Q: The target is an SCP2 domain-containing protein from unclassified bacteria, and the binder is a three-helix minibinder of 84 residues. These are the two starting sequences.
Target: MADLSNVKMEELVKGLSKIAKKDVEGKYSFDVTVFDDAGNESLKCGIVFDNGAVEVRDGESGEDDAVLFHIKKGGVETMKAMQIDGLEAAMRFMFDGSIYTTNPAGAEKWFQIFELGEAALEKALS
Starting binder: SNDNDEGLTPEEKIQKNALLQLILFMIAYKEVYERLKKLIEKNPDNEELKIAFEILKLAFSGPDPEAGIAILKLIEEVEAKDAQ

Predicted structure:
Amino acid sequence: MADLSNVKMEELVKGLSKIAKKDVEGKYSFDVTVFDDAGNESLKCGIVFDNGAVEVRDGESGEDDAVLFHIKKGGVETMKAMQIDGLEAAMRFMFDGSIYTTNPAGAEKWFQIFELGEAALEKALS
Amino acid sequence: SNDNDEGLTPEEKIQKNALLQLILFMIAYKEVYERLKKLIEKNPDNEELKIAFEILKLAFSGPDPEAGIAILKLIEEVEAKDAQ
Repeated sequence: MADLSNVKMEELVKGLSKIAKKDVEGKYSFDVTVFDDAGNESLKCGIVFDNGAVEVRDGESGEDDAVLFHIKKGGVETMKAMQIDGLEAAMRFMFDGSIYTTNPAGAEKWFQIFELGEAALEKALS
Repeated sequence: SNDNDEGLTPEEKIQKNALLQLILFMIAYKEVYERLKKLIEKNPDNEELKIAFEILKLAFSGPDPEAGIAILKLIEEVEAKDAQ
């Protein structure tokens, strides 16, 4: 499996398109806000799925019904912990404020519109 | 490459890490969701599993890291019991 810390941003965006389910109709949008350790917003980006096509935008998606995610800045150590300790680390971080949404039902849409899993991740990064 | 974040602006590093974290979280969430759903179907009278499923729906919603660990332990316990 590829080292995720070595993935280029450009390839990651293209990879999301590779794992997007082409037969799912509709438009689904996600606004990601990154917070620093002081709790200040440091960056926003939008992810738009539109009938199998995926776009990552600088700043908010512009969609009224976008699902909001808030993620703590600092990701490399979090990614390493999840890659090493797997599901235990991920479950801890899902519930400790490392990642937050006010719309958990909307978050479930993520795995309805993307192929998810280790094989899909390898495909996305190939 | 050993220069995985070299050449990226600070903003690009933040975006990359956020997207990767989101993907990893969604993979983990999907696995736990599907394992718990399967156990509920096999054990329809088990109220503890149904409660864990409702708690799982609150992932990404608030600070209770022991809840996430407890869900995983319950899944492992019931899977082991079902395998007997």
How does the starting design sit?

A: Its first helix does most of the work. The binder's I14, L19, L20, L22, L24, F25 and M26 lie along a largely nonpolar surface that includes the target's L12, M79, M82, F69 and W110. Further along, the binder's Y29 and K30 meet the target's F111, and Y29 also hydrogen-bonds to E108. The loop after helix 2 adds A59 and F60, which sit against the target's M94, and helix 3 adds I69, I71 and L72 near the target's L87, E88 and M91. All of this is computed, not measured: the poses are models, and every effect on binding comes from the interface scoring of a structure prediction model. Whether any of these designs really binds is unknown.

Q: Start with the loop. What happens with F60Q?

A: F60 packs against the target's M94, I99, Y100 and T101, and its backbone hydrogen-bonds with M94 and T101. The variant is predicted to be tolerated, with no real change, so the starting design remains the incumbent. Q60 touches the target's Y100 and P104, and its side chain hydrogen-bonds to the backbone of T101. That polar contact may make up for the lost aromatic packing.

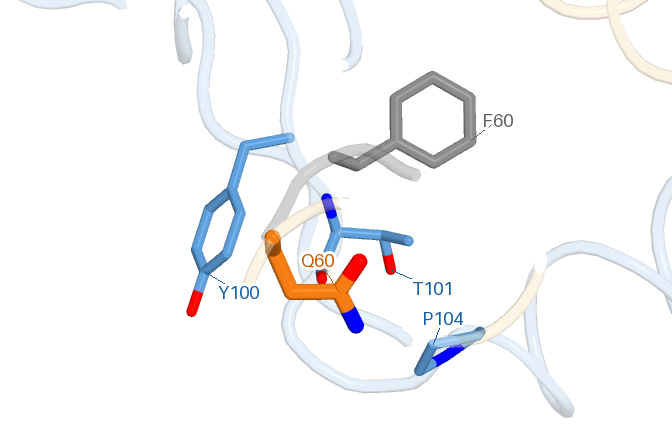
Close-up of F60Q, with the old side chain in gray, the new one in orange and the target's Y100, T101 and P104 in blue. Throughout, dashed lines are the polar contacts of just the one model drawn; a bond that most other predictions lack is treated as absent in the text.

Q: On helix 1, what about Q21Y?

A: Q21 rests on the target's G75 and T78. The substitution is predicted to be damaging, and the incumbent stays. Y21 actually gains neighbors, packing on the target's I71, K73, G74, T78 and M79 and hydrogen-bonding to the backbone of K73. The contact list therefore doesn't explain the result, though a bulky aromatic ring may simply be a poor fit here.

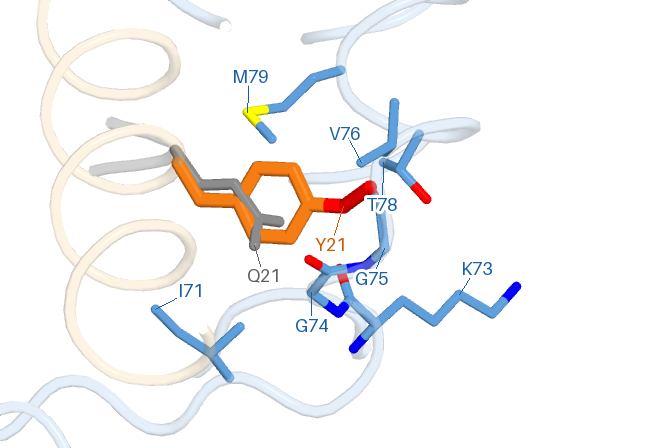
Close-up of Q21Y beside the target's I71, K73, G74, G75, V76, T78 and M79.

Q: And S61M, next to F60 in the loop?

A: S61 only grazes the target's Y100, T101 and P104. The variant is expected to leave affinity about where it was, and it is not carried forward. M61 packs on P104, while the binder's Y29 loses its packing on the target's E108. One modest gain at the rim may be offset by that loss.

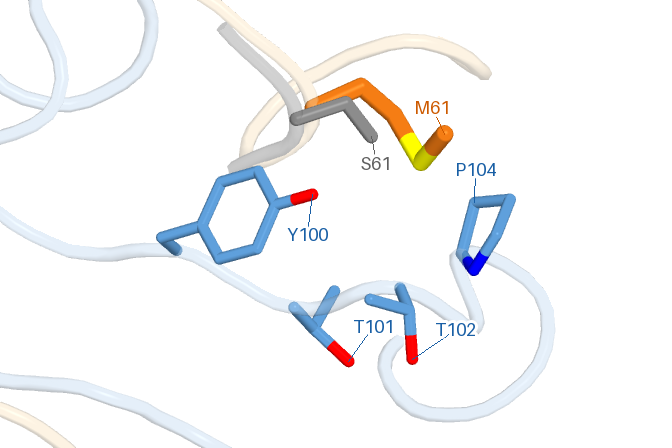
Close-up of S61M beside the target's Y100, T101, T102 and P104.

Q: A28G removes just one methyl group from helix 1. Does that matter?

A: A28 makes only light contact with the target's L87, A90 and M94. Even so, the substitution is expected to reduce affinity, and the incumbent is unchanged. G28 still skims L87 and M94, so direct contacts account for little. Glycine makes a helix more flexible, which is a plausible cost in the binder's main contact helix.

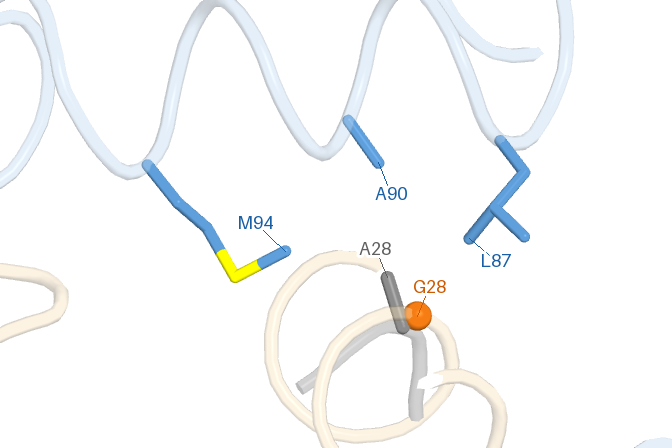
Close-up of A28G beside the target's L87, A90 and M94.

Q: Now four at once: Q21F+F60T+S61Q+G68Y.

A: Q21 and F60 hold the contacts already described, S61 grazes the loop around the target's T101, and G68, on helix 3, lies near M91 and F95. Together the four are predicted to be strongly damaging, and none is kept. The model places none of the new side chains with confidence, so there are no reliable contacts to interpret. Nor can the blame be assigned to any one of them.

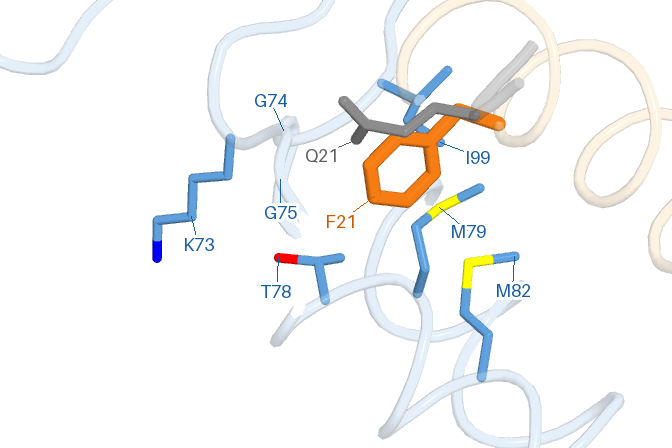
Close-up of Q21F beside the target's K73, G74, G75, T78, M79, M82 and I99.

Q: What about F25I, in the middle of helix 1?

A: F25 packs on the target's M82, F93, M94 and I99. The variant is predicted to be advantageous, and F25I becomes part of the incumbent. I25 keeps M82, M94 and I99 and trades F93 for A90. A smaller aliphatic side chain may suit this nonpolar patch better than a large ring.

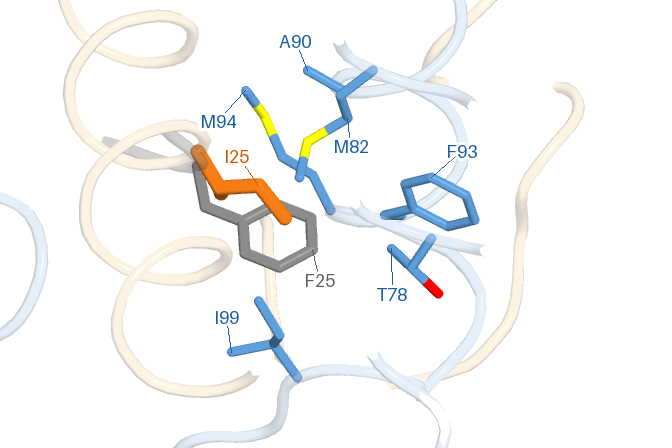
Close-up of F25I beside the target's T78, M82, A90, F93, M94 and I99.

Q: With that in place, try Q21E.

A: In the incumbent, Q21 hydrogen-bonds to the target's T78 and packs on T78 and M82. The substitution is expected to enhance affinity, so E21 is carried forward. It keeps the hydrogen bond to T78, adds one to the backbone of G75, and packs on G74 and T78. The extra polar contact is a likely contributor.

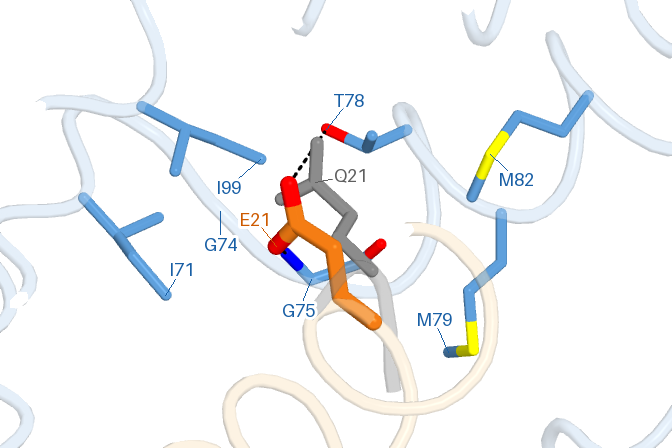
Close-up of Q21E beside the target's I71, G74, G75, T78, M79, M82 and I99.

Q: Lower on the same helix, what does K30G do?

A: K30 packs on the target's F111 and L116 and hydrogen-bonds to the backbone of L116. Replacing it is predicted to be damaging, and the incumbent holds. G30 has no side chain to do either job and only skims those two residues. The binder's I27 also loses its packing on L116. Losing the lysine's reach is the simplest explanation.

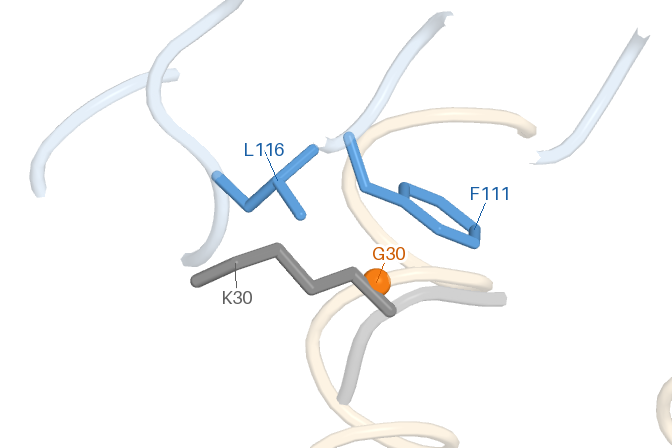
Close-up of K30G beside the target's F111 and L116.

Q: N4D, near the start of the chain?

A: N4 has no steady contact with the target in the incumbent. The variant is predicted to be neutral and is not adopted. D4 has no steady contact either, so a new charge at this loose end probably meets little that would respond to it.

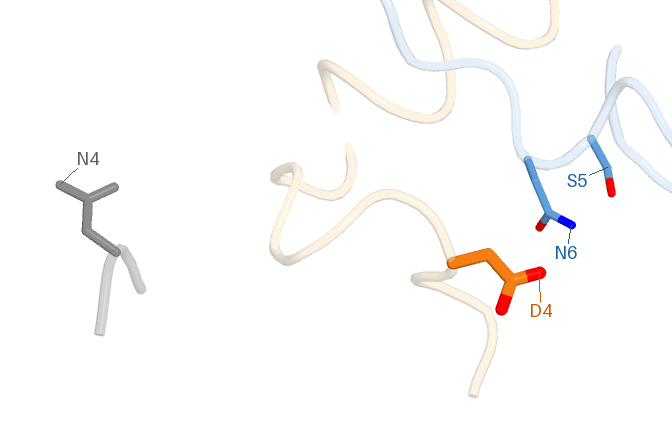
Close-up of N4D beside the target's S5 and N6.

Q: Back to the loop, then: G62I.

A: G62 only brushes the target's F95, G97 and Y100. The substitution is predicted to be advantageous, and I62 joins the incumbent. It packs on F95, and the binder's S61 now hydrogen-bonds to the backbone of the target's T101 and packs on P104. A nonpolar side chain facing an aromatic one is a reasonable source of the gain, although the binder's F60 gives up its packing on T101.

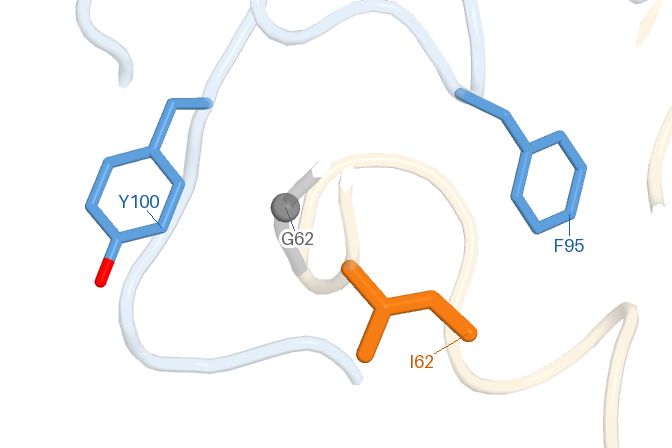
Close-up of G62I beside the target's F95 and Y100.

Q: Another group: N4D+L20I+I27G+I55K.

A: N4 now packs on the target's N6. On helix 1, L20 packs on L4, L12 and M79, and I27 on L116, G117 and L121. I55, on helix 2, packs on F95. The group is expected to enhance affinity, and all four substitutions are carried forward. I20 now meets the target's G75, L121 and L125. G27 and K55 keep only light contact, and D4 has none. Elsewhere, the binder's Q15 gains hydrogen bonds to the backbones of the target's K8 and E11. N4D made no difference when tested alone, but nothing here separates the other three, so the gain belongs to the group.

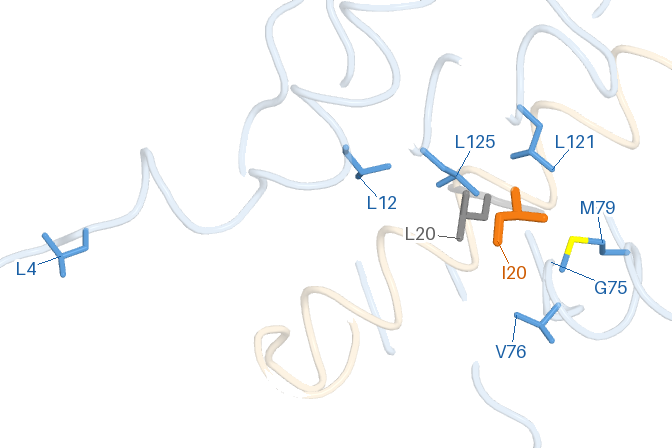
Close-up of L20I beside the target's L4, L12, G75, V76, M79, L121 and L125.

Q: What does A59E do, where helix 2 gives way to the loop?

A: A59 packs on the target's M94 and F95. The variant is predicted to be strongly damaging, and A59 stays. E59 leaves both residues and packs on P104 instead. A negative charge is probably unwelcome beside such a nonpolar pair.

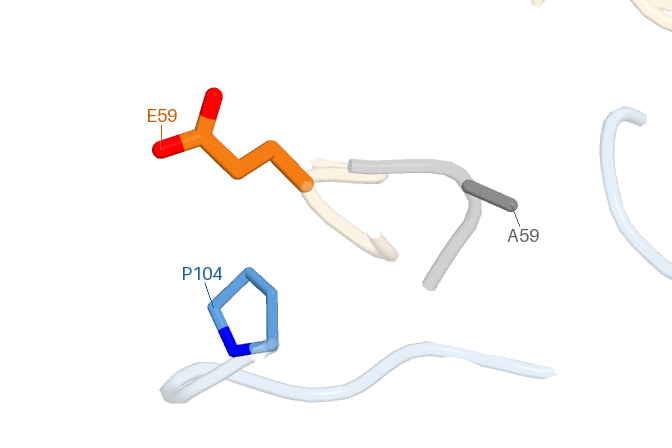
Close-up of A59E beside the target's P104.

Q: Position 21 again, now as E21Y?

A: E21 packs on the target's I71, K73 and I99 and hydrogen-bonds to T78. Swapping it for tyrosine is expected to reduce affinity, so the glutamate remains. Y21 barely reaches M79, and the binder's Q15 loses its hydrogen bonds to the backbones of the target's K8 and E11. As with the earlier tyrosine here, the large ring seems a poor match for the site.

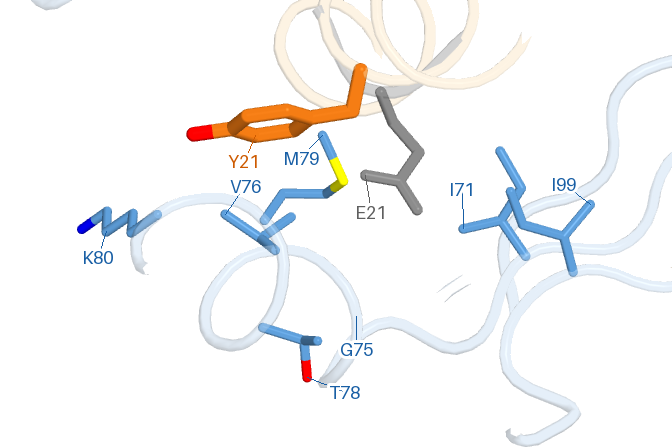
Close-up of E21Y beside the target's I71, G75, V76, T78, M79, K80 and I99.

Q: And K57P, near the end of helix 2?

A: K57 sits lightly against the target's P104 and E108. The substitution is predicted to be tolerated, with the incumbent unchanged. P57 packs on P104, but the binder's Y33 loses its hydrogen bond to E108 and S61 loses the one to the backbone of T101. The contacts show both gains and losses, which fits a flat result without proving why.

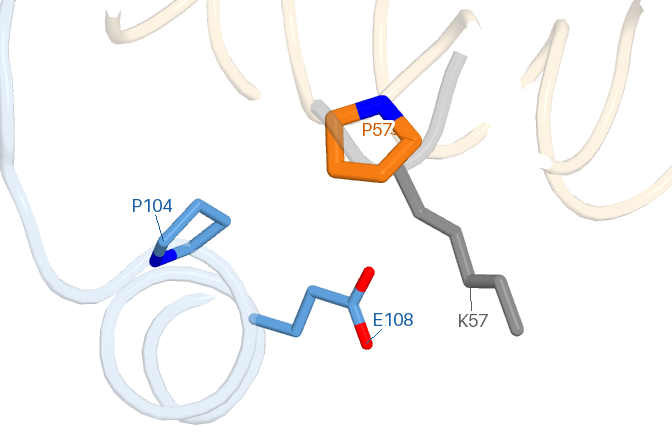
Close-up of K57P beside the target's P104 and E108.

Q: L22V is a gentler change on helix 1. How does it fare?

A: L22 packs on the target's I71 and W110. The variant is expected to make little difference to affinity, and L22 is retained. V22 still packs on W110 but no longer on I71. Since both side chains are aliphatic, the nonpolar character of the spot survives the trim.

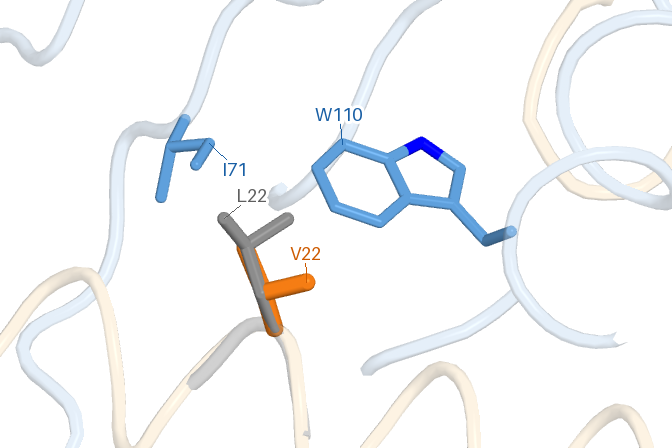
Close-up of L22V beside the target's I71 and W110.

Q: Glutamine has been tried at position 60. What about F60E?

A: In the incumbent, F60 packs on the target's M94, I99 and A107, with a backbone hydrogen bond to T101. The substitution is predicted to be strongly damaging and is dropped. E60 packs only on Y100 and loses the link to T101. Glutamine, tested in the starting design, also left M94 and I99 but did bond to T101, so the added charge and the missing hydrogen bond are the likelier problems.

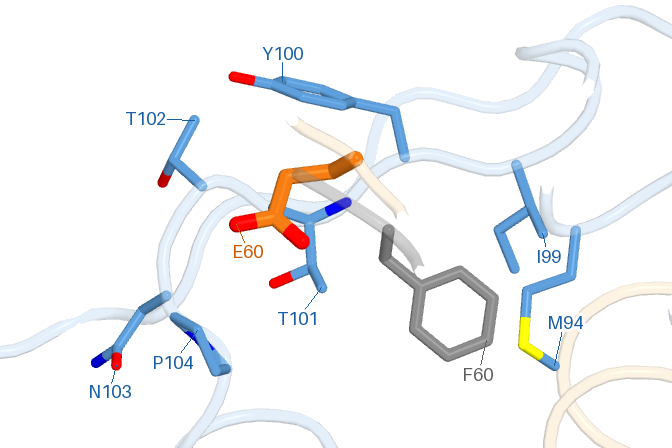
Close-up of F60E beside the target's M94, I99, Y100, T101, T102, N103 and P104.

Q: Would a nonpolar replacement do better there, as in F60V?

A: The phenylalanine's contacts are the same as in the last question. This variant, too, is predicted to be strongly damaging, and F60 stays. V60 keeps the backbone hydrogen bond to the target's T101 but packs on T101 alone. Being nonpolar is apparently not enough: valine is probably too small to reach M94, I99 and A107.

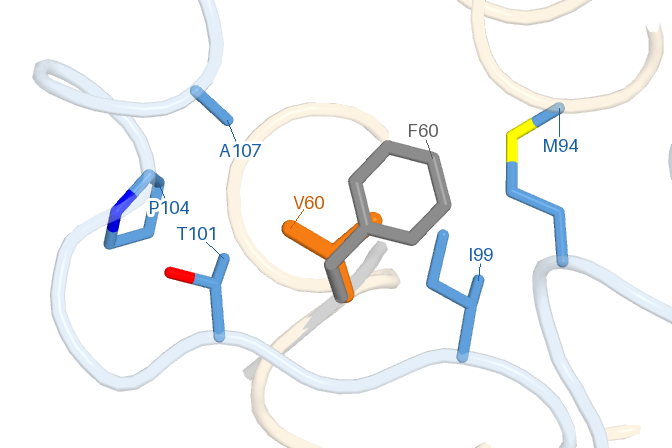
Close-up of F60V beside the target's M94, I99, T101, P104 and A107.

Q: One more group: L8H+A18P+L24M+I25M.

A: L8 and A18 make only passing contact with the target's E11 and V34. L24 packs on T78, M79, M82, E118 and L121, and I25 on T78, A90, M94 and I99. Together the four are predicted to be damaging, and the incumbent stands. M24 and M25 keep most of their neighbors but both lose T78. P18 packs on L43, and H8 touches nothing steadily. Proline tends to disrupt helices, so A18P is a suspect, but the group can't single it out.

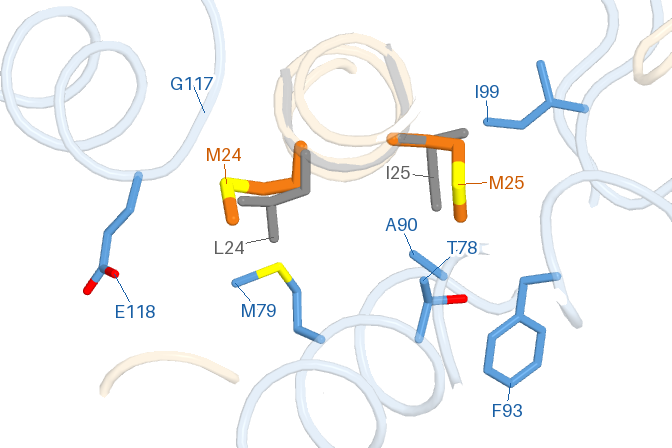
Close-up of L24M and I25M beside the target's T78, M79, A90, F93, I99, G117 and E118.

Q: Which design is the best overall, then?

A: It is the incumbent that carries F25I, Q21E, G62I and N4D+L20I+I27G+I55K. It is predicted to be far better than the starting design, and its interface is modelled with confidence.
Best binder: SNDDDEGLTPEEKIQKNALIELILIMGAYKEVYERLKKLIEKNPDNEELKIAFEKLKLAFSIPDPEAGIAILKLIEEVEAKDAQ

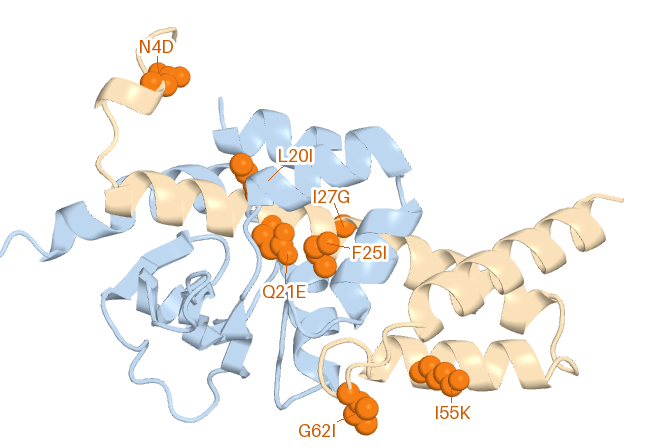
The whole final complex, with the target in pale blue, the binder in pale orange and the side chains that differ from the start as orange spheres.

Q: So what does this target want from a binder?

A: The predictions favor a nonpolar first helix. Positions 20, 22, 24 and 25 need aliphatic side chains facing the target's M79, M82, M94, I99, W110 and L121. Isoleucine beats phenylalanine at 25, and valine can stand in for leucine at 22. Isoleucine at 20 is supported only as part of a group. Position 21 is the polar exception: glutamate, bonding to the target's T78, is favored over glutamine, while tyrosine lowers the prediction in both backgrounds. Lysine is worth keeping at 30, by the target's F111 and L116.

In the loop, small, uncharged A59 suits the target's M94 and F95, and I62 adds packing on F95. F60 is the safest choice at its position: glutamine was tolerated in the starting design, but glutamate and valine were strongly damaging later. Positions 57 and 61 look more forgiving.

The predictions advise against charge at 59 or 60, a bulky aromatic at 21, and glycine at 28 or 30. Glycine at 27 did sit within a favorable group, so that warning doesn't cover the whole helix.